Target, a bacterial STAS domain-containing protein: MQVNKSESKWLVVIEDQDNKLGLINMIRHLDKVVSELEMSKIPNLLLEIDLAKLNSANSELIAKFVELQSILVRTDGRLNVINANPELKSSFDVVMLDKIIPIQYVGQEDPGEDGYAYDDYELPDDGDDE

Starting antibody Fv: VH: EVKLVESGGGLVKLGGSLKLSCAASGFTLSDYQMSWVRQTPEKRLELVAAINKDGSKTYYPDTVKGLFTISRDNAKNTLYLQMSRLKSEDTALYYCTRGGEGILGIRDYDYWGQGTSVTVSS VL: DIVLTQSTSSLSASLGDRVTITCRASQDVLIAISWYQQRPDGTVKLLIYYLAFLESGVPSRFSGSGSGTDYSLTITNLEQEDIATYFCQQNLPGPPITFGGGTKLEIK

The predicted pose of the binder on its target:
Amino acid sequence: MQVNKSESKWLVVIEDQDNKLGLINMIRHLDKVVSELEMSKIPNLLLEIDLAKLNSANSELIAKFVELQSILVRTDGRLNVINANPELKSSFDVVMLDKIIPIQYVGQEDPGEDGYAYDDYELPDDGDDE
Amino acid sequence: EVKLVESGGGLVKLGGSLKLSCAASGFTLSDYQMSWVRQTPEKRLELVAAINKDGSKTYYPDTVKGLFTISRDNAKNTLYLQMSRLKSEDTALYYCTRGGEGILGIRDYDYWGQGTSVTVSS
Amino acid sequence: DIVLTQSTSSLSASLGDRVTITCRASQDVLIAISWYQQRPDGTVKLLIYYLAFLESGVPSRFSGSGSGTDYSLTITNLEQEDIATYFCQQNLPGPPITFGGGTKLEIK
């Protein structure tokens, strides 16, 4: 995992070695980024995470993205995910991640405003009423 | 300012019936999913009914299905809970709650009333 | 139904302290966790939604974290107004919404 820092932009790049070491090691490195951002409180920071090399995601990794975004928005910054493999979309859609973090998938310019439903399907399933 | 005011609670005999009301102000009720959440004497929170924006779909847990009925009158900005065949286990503080809004408000309860107390006596 | 367990029912701390309140789910809830504050007068407020986002007006000394089955609420620099009971809630799509049993926070 590389972290490239400039005045108002940080770029986190997932590398092929990160996949071999597994999600646990990626998450451990992101914990350090979380801690650094909490301490530094850099205003108006753009954090981009380049997922071009990421093969799979789990809920723990997704939780780190959510934690980073929540820290960044408190200081008027933002998190963007770029170059995501389209195969990750189902994992991210289960938790509606792209409602809170802009995600650019490979071969897609800007996700834009997708129509996420806030409709009646948000009620719990009540099972069979037969 | 968003405000939810419950009413209609009180002391009721075992097997009795009671209808709770929740008057909403500061927002348009028809834009929101609404729910009733109760707090037992043991301080546990339980969802007991939910209703979608137009009232066409409802949810009840098994513990109250067939006994409680949630309804809404969007023209009066009012939510209701009809309770029937009340048991001692239904003794609780009943909160009216509003479903969340915006890009992140899927199944959270962003506003709660002060609650109305229901006591079921033997 | 998904059971949420807050193993600590009551805790006591001093002003200025850091406390952590835990919430364990009976199955993976995919970060679909929210936290509520119930003040002694019975008023309930949403504090944290979607794992870690602060509801409007909530101080930054509150934070949420976790994944899978294990979640927590952290409060730093405790203030007098933080005397309350804190509840976790899972809102995983599909199963019924459920709440934890609550953790009552008192300040010495």

The light chain began against a helical target surface spanning Glu60 to Arg74 and including Val95 and Ile100. The heavy chain met Lys99, Ile100 and an acidic loop from Asp120 to Asp126. Binder residues are marked heavy or light and numbered sequentially along each chain; unmarked residues belong to the target. All structures and outcomes here were computed, and none was measured.

## Mutant 1

Heavy Leu104 to Pro with heavy Ile106 to Gly was predicted to improve binding over the start, and became the running best. In CDR-H3, the leucine had rested on Ile100, whereas the proline met Met96 and Tyr121. The glycine gave up most of isoleucine's contact with Glu122. Both mutations alter backbone freedom, so the loop may have settled more comfortably.

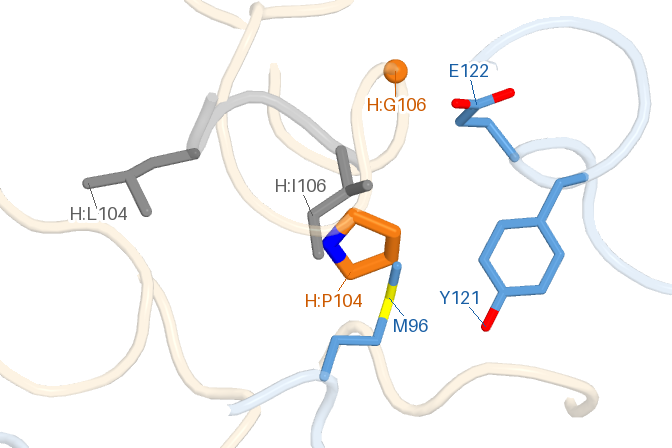
Heavy Leu104 to Pro and Ile106 to Gly near Met96, Tyr121 and Glu122, with the old binder overlaid on the new pose (old side chains gray, new orange, target blue). Throughout, dashed lines are the polar contacts of just the one model drawn; the text goes by what most predictions agree on, which may be fewer bonds.

## Mutant 2

Heavy Ile51 to Gln with light Leu51 to Arg gave a large predicted loss, and the binder could not be placed reliably. The isoleucine had only grazed Leu123, but the leucine had covered Ala63 and Val66, a nonpolar patch probably ill suited to a charge.

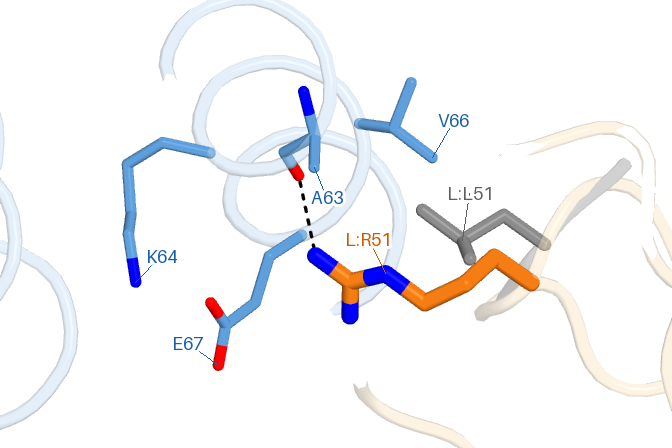
Light Leu51 to Arg near Ala63, Lys64, Val66 and Glu67.

## Mutant 3

Heavy Tyr59 to Arg with light Ile31 to Glu ranked far worse, leaving the pose uncertain. The tyrosine had lain along Pro124, Asp125 and Asp126, and the isoleucine against Ala63 and Val66. Losing the ring or burying a carboxylate could have outweighed any attraction between arginine and the acidic loop.

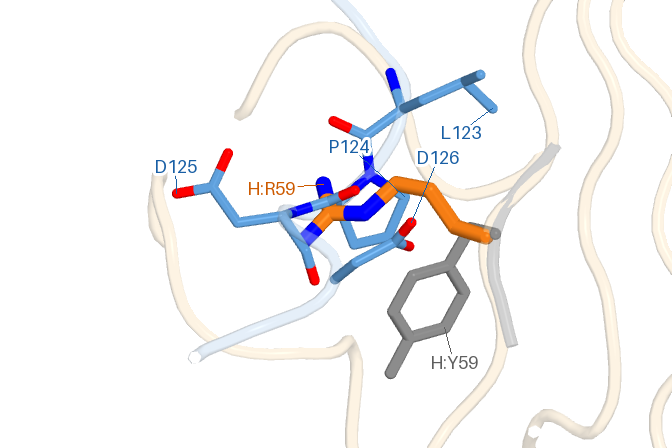
Heavy Tyr59 to Arg beside Leu123 to Asp126, with the mutant overlaid on the earlier pose.

## Mutant 4

Heavy Pro104 to Met with light Ile31 to Tyr was predicted to impair binding severely. No dependable pose emerged. Tyrosine may have been too bulky for isoleucine's place beside Ala63 and Val66, or methionine may have unsettled the loop at Met96 and Tyr121.

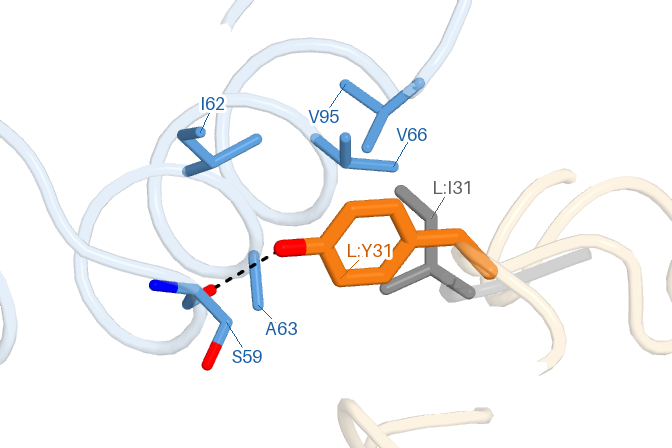
Light Ile31 to Tyr near Ser59, Ile62, Ala63, Val66 and Val95.

## Mutant 5

Heavy Gly106 to Phe with light Ile31 to Val ranked about level and was not kept. The shorter valine held Ala63 but lost Val66, while the phenylalanine only brushed Met96. A small aliphatic residue thus seemed tolerable at light 31.

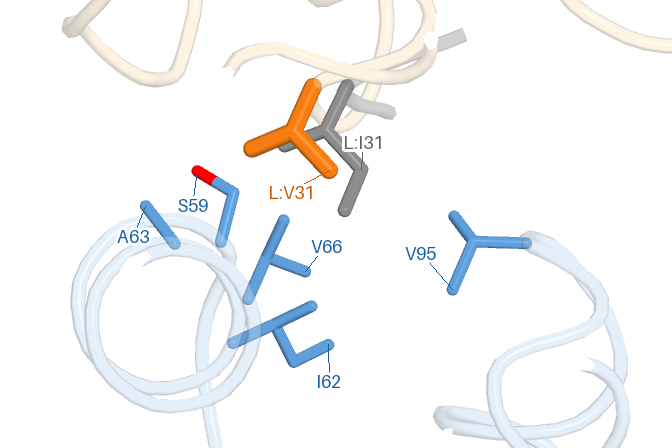
Light Ile31 to Val near Ser59, Ile62, Ala63, Val66 and Val95.

## Mutant 6

Heavy Asn52 to Tyr with light Tyr50 to Phe produced a predicted loss. The new tyrosine kept asparagine's contact with Leu123, hydrogen-bonded to its backbone and reached Asp120. The phenylalanine stayed against Val66 and Ile100 but lacked the hydroxyl that had bonded to the Val95 backbone, possibly the costlier change.

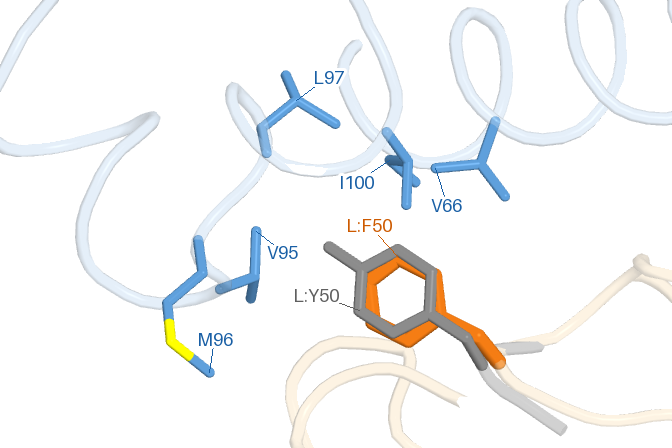
Light Tyr50 to Phe among Val66, Val95, Met96, Leu97 and Ile100.

## Mutant 7

Heavy Thr58 to Ile with light Phe53 to Tyr ranked worse. Heavy 58 remained peripheral, and either light-chain ring contacted Val66, Gln69, Ser70 and Ile100. Heavy Asn52 lost Leu123, while heavy Lys65 gained a salt bridge to Asp126. These contacts offered no clear explanation.

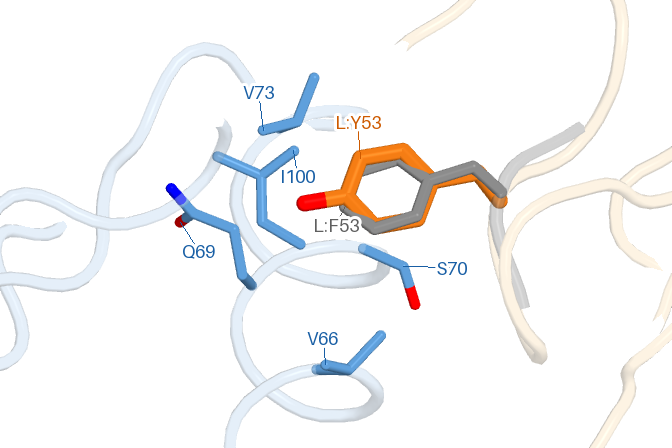
Light Phe53 to Tyr near Val66, Gln69, Ser70, Val73 and Ile100.

## Mutant 8

For heavy Ile103 to Pro with light Leu51 to Asp, the predicted loss was large and the binding position unresolved. The isoleucine had spanned Met96, Lys99 and Ile100, which proline might not reach. Aspartate brought a charge to the leucine's nonpolar site at Ala63 and Val66.

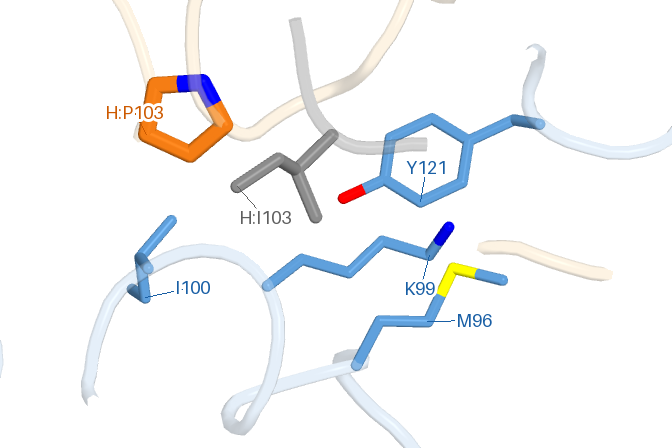
Heavy Ile103 to Pro near Met96, Lys99, Ile100 and Tyr121.

## Mutant 9

Heavy Ala50 to Val with light Leu51 to Phe ranked far worse. Phenylalanine retained Ala63 and Val66, and valine made firmer contact with Leu123. However, heavy Gln33 and Asn52 lost Leu123, and heavy Ile103 lost Lys99. Despite new contacts elsewhere, the added bulk may have shifted the binder unfavorably.

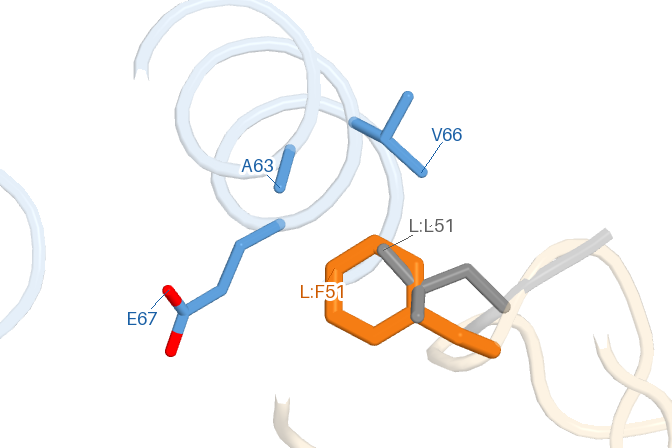
Light Leu51 to Phe near Ala63, Val66 and Glu67.

## Mutant 10

Heavy Pro104 to Leu with light Leu92 to Gly left predicted binding essentially unchanged and was set aside. The restored leucine only skimmed proline's partners, Met96 and Tyr121, and light 92 had no lasting contact in either form. Proline therefore appeared dispensable in this pairing.

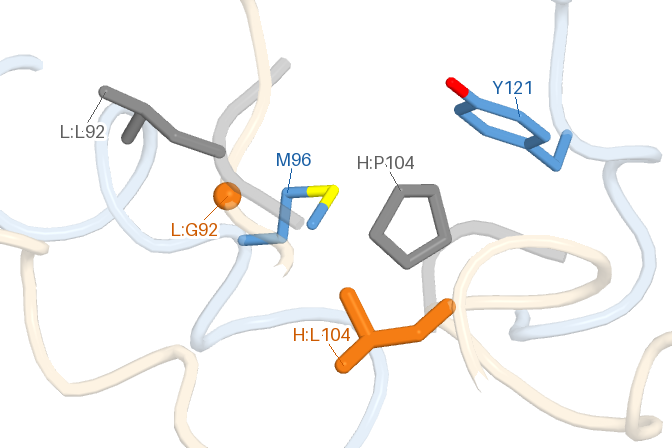
Heavy Pro104 to Leu and light Leu92 to Gly, with Met96 and Tyr121.

## Mutant 11

Light Leu30 to Lys with light Pro96 to Arg was predicted to impair binding. Lysine engaged Val94 and Val95 more fully than leucine had, while light 96 traded a glancing contact with Pro124 for one with Asp125. A charge beside valines, or a CDR-L3 loosened by losing proline, could have been responsible.

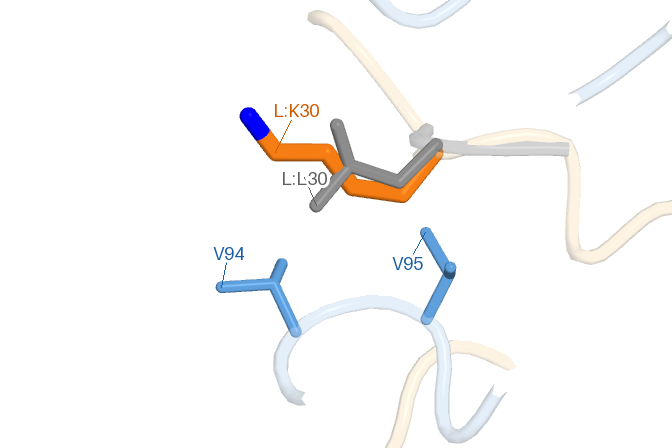
Light Leu30 to Lys beside Val94 and Val95.

## Mutant 12

Heavy Gly106 to Ser with light Leu54 to Ser ranked worse. Light Ser54 hydrogen-bonded to Arg74, which leucine had only grazed, but an exposed bond may be worth little. Heavy Ser106 lay marginally against Met96, and heavy Pro104 lost its contact there.

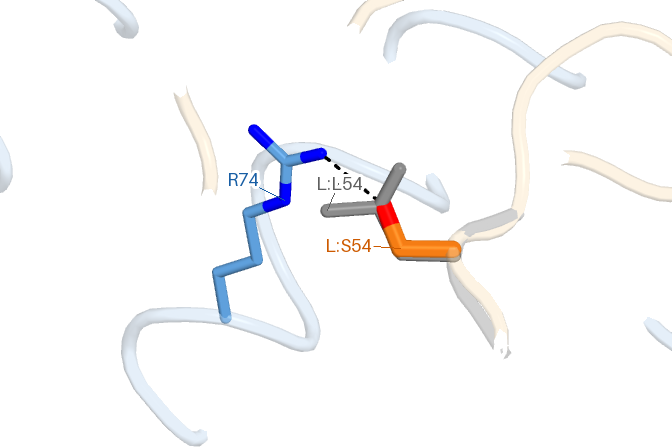
Light Leu54 to Ser beside Arg74.

## Mutant 13

Heavy Asn52 to Ala with light Ala32 to Phe brought a predicted gain, and both entered the running best. Light Ala32 had made no stable contact, whereas phenylalanine reached Val95 and Met96, plausibly burying more nonpolar surface. Heavy 52 largely withdrew from Leu123, and heavy Lys65 formed a salt bridge with Asp126.

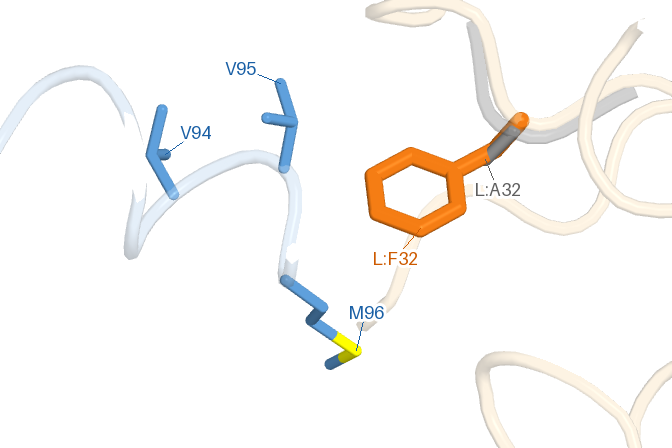
Light Ala32 to Phe near Val94, Val95 and Met96.

## Mutant 14

Heavy Pro104 to Met with light Phe32 to Thr caused a large predicted loss. Methionine preserved the Met96 contact, but threonine lost the ring's hold on Met96 and scarcely reached Val95. This suggested that the ring mattered, although heavy Met104 had also appeared in the poorly ranked mutant 4.

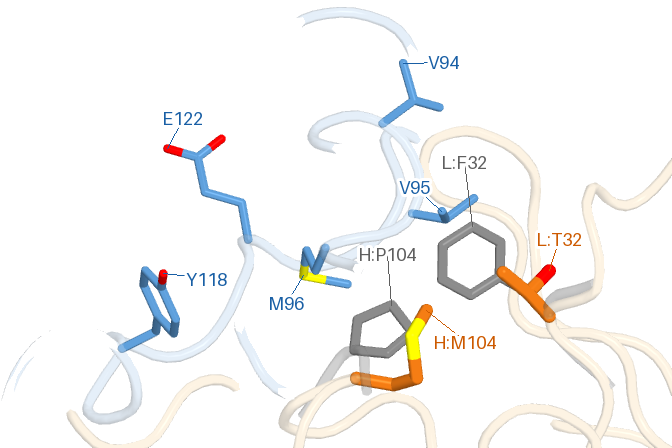
Heavy Pro104 to Met and light Phe32 to Thr, with Val94, Val95, Met96, Tyr118 and Glu122.

## Mutant 15

Light Gly94 to Tyr with light Pro95 to Ser made no appreciable difference to the ranking and was not retained. Both CDR-L3 positions had skirted Pro124 and stayed at the rim, with tyrosine just reaching Tyr121. The salt bridge from heavy Lys65 to Asp126 disappeared without apparent cost.

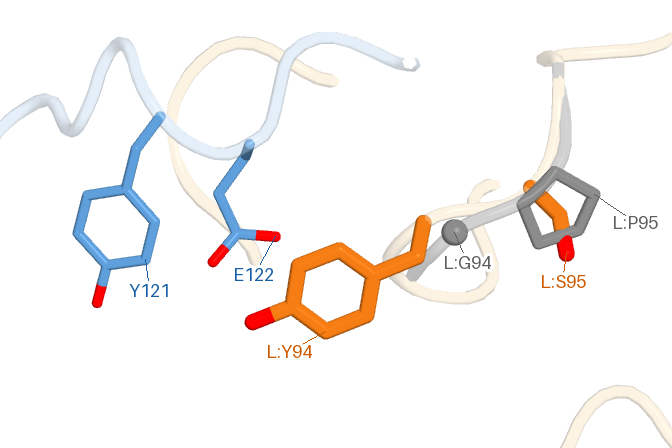
Light Gly94 to Tyr and Pro95 to Ser, with Tyr121 and Glu122.

## Mutant 16

Heavy Gly105 to Glu with light Val29 to Ile was predicted to improve binding and became the running best. Glycine had brushed Asp120, while glutamate also loosely approached Tyr118, Tyr121 and Glu122. Light 29 made no persistent contact before or after, and the heavy Lys65 salt bridge was lost. The contacts did not explain the gain.

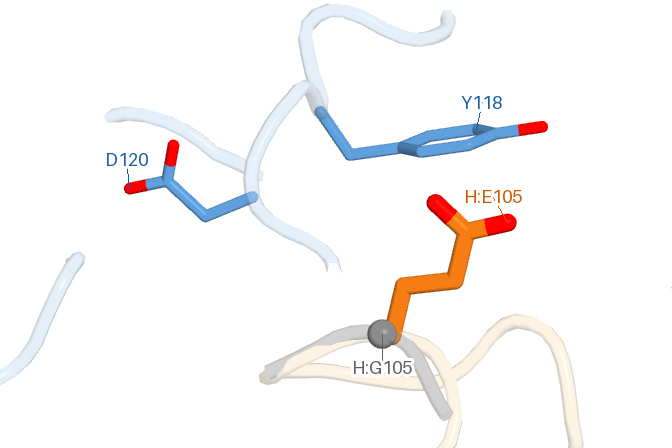
Heavy Gly105 to Glu near Tyr118 and Asp120.

## Final design

Mutant 16 was the overall best, ranking far better than the start with a confidently predicted interface. It carried heavy Ala52, Pro104, Glu105 and Gly106, and light Ile29 and Phe32.

Final sequence: VH: EVKLVESGGGLVKLGGSLKLSCAASGFTLSDYQMSWVRQTPEKRLELVAAIAKDGSKTYYPDTVKGLFTISRDNAKNTLYLQMSRLKSEDTALYYCTRGGEGIPEGRDYDYWGQGTSVTVSS VL: DIVLTQSTSSLSASLGDRVTITCRASQDILIFISWYQQRPDGTVKLLIYYLAFLESGVPSRFSGSGSGTDYSLTITNLEQEDIATYFCQQNLPGPPITFGGGTKLEIK

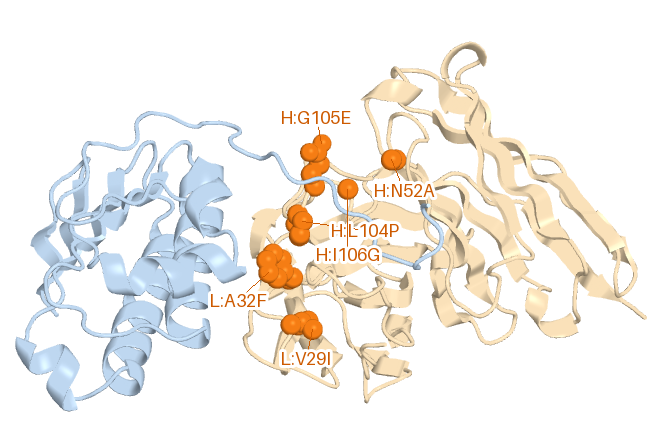
The final complex, with the target pale blue, the binder pale orange and side chains differing from the start as orange spheres.

Because mutations came in pairs, preferences at single positions remain inferences. The predictions favored close nonpolar coverage of the target's helical surface: leucine at light 51 and isoleucine or valine at light 31 beside Ala63, phenylalanine at light 53 over Val66 and Ile100, and tyrosine at light 50 bonding to the Val95 backbone. Around Met96, they favored an aromatic ring at light 32, isoleucine at heavy 103, and proline or leucine at heavy 104. Heavy Gln33, Lys57, Tyr59 and Lys65 held the acidic loop through packing and a backbone hydrogen bond, with no evident need for a salt bridge.

The predictions argued against charges or aromatic bulk at light 31 and 51, removing the hydroxyl at light 50, shrinking light 32, and methionine at heavy 104. Added positive charge near the acidic loop brought no predicted gain in the pairings tried.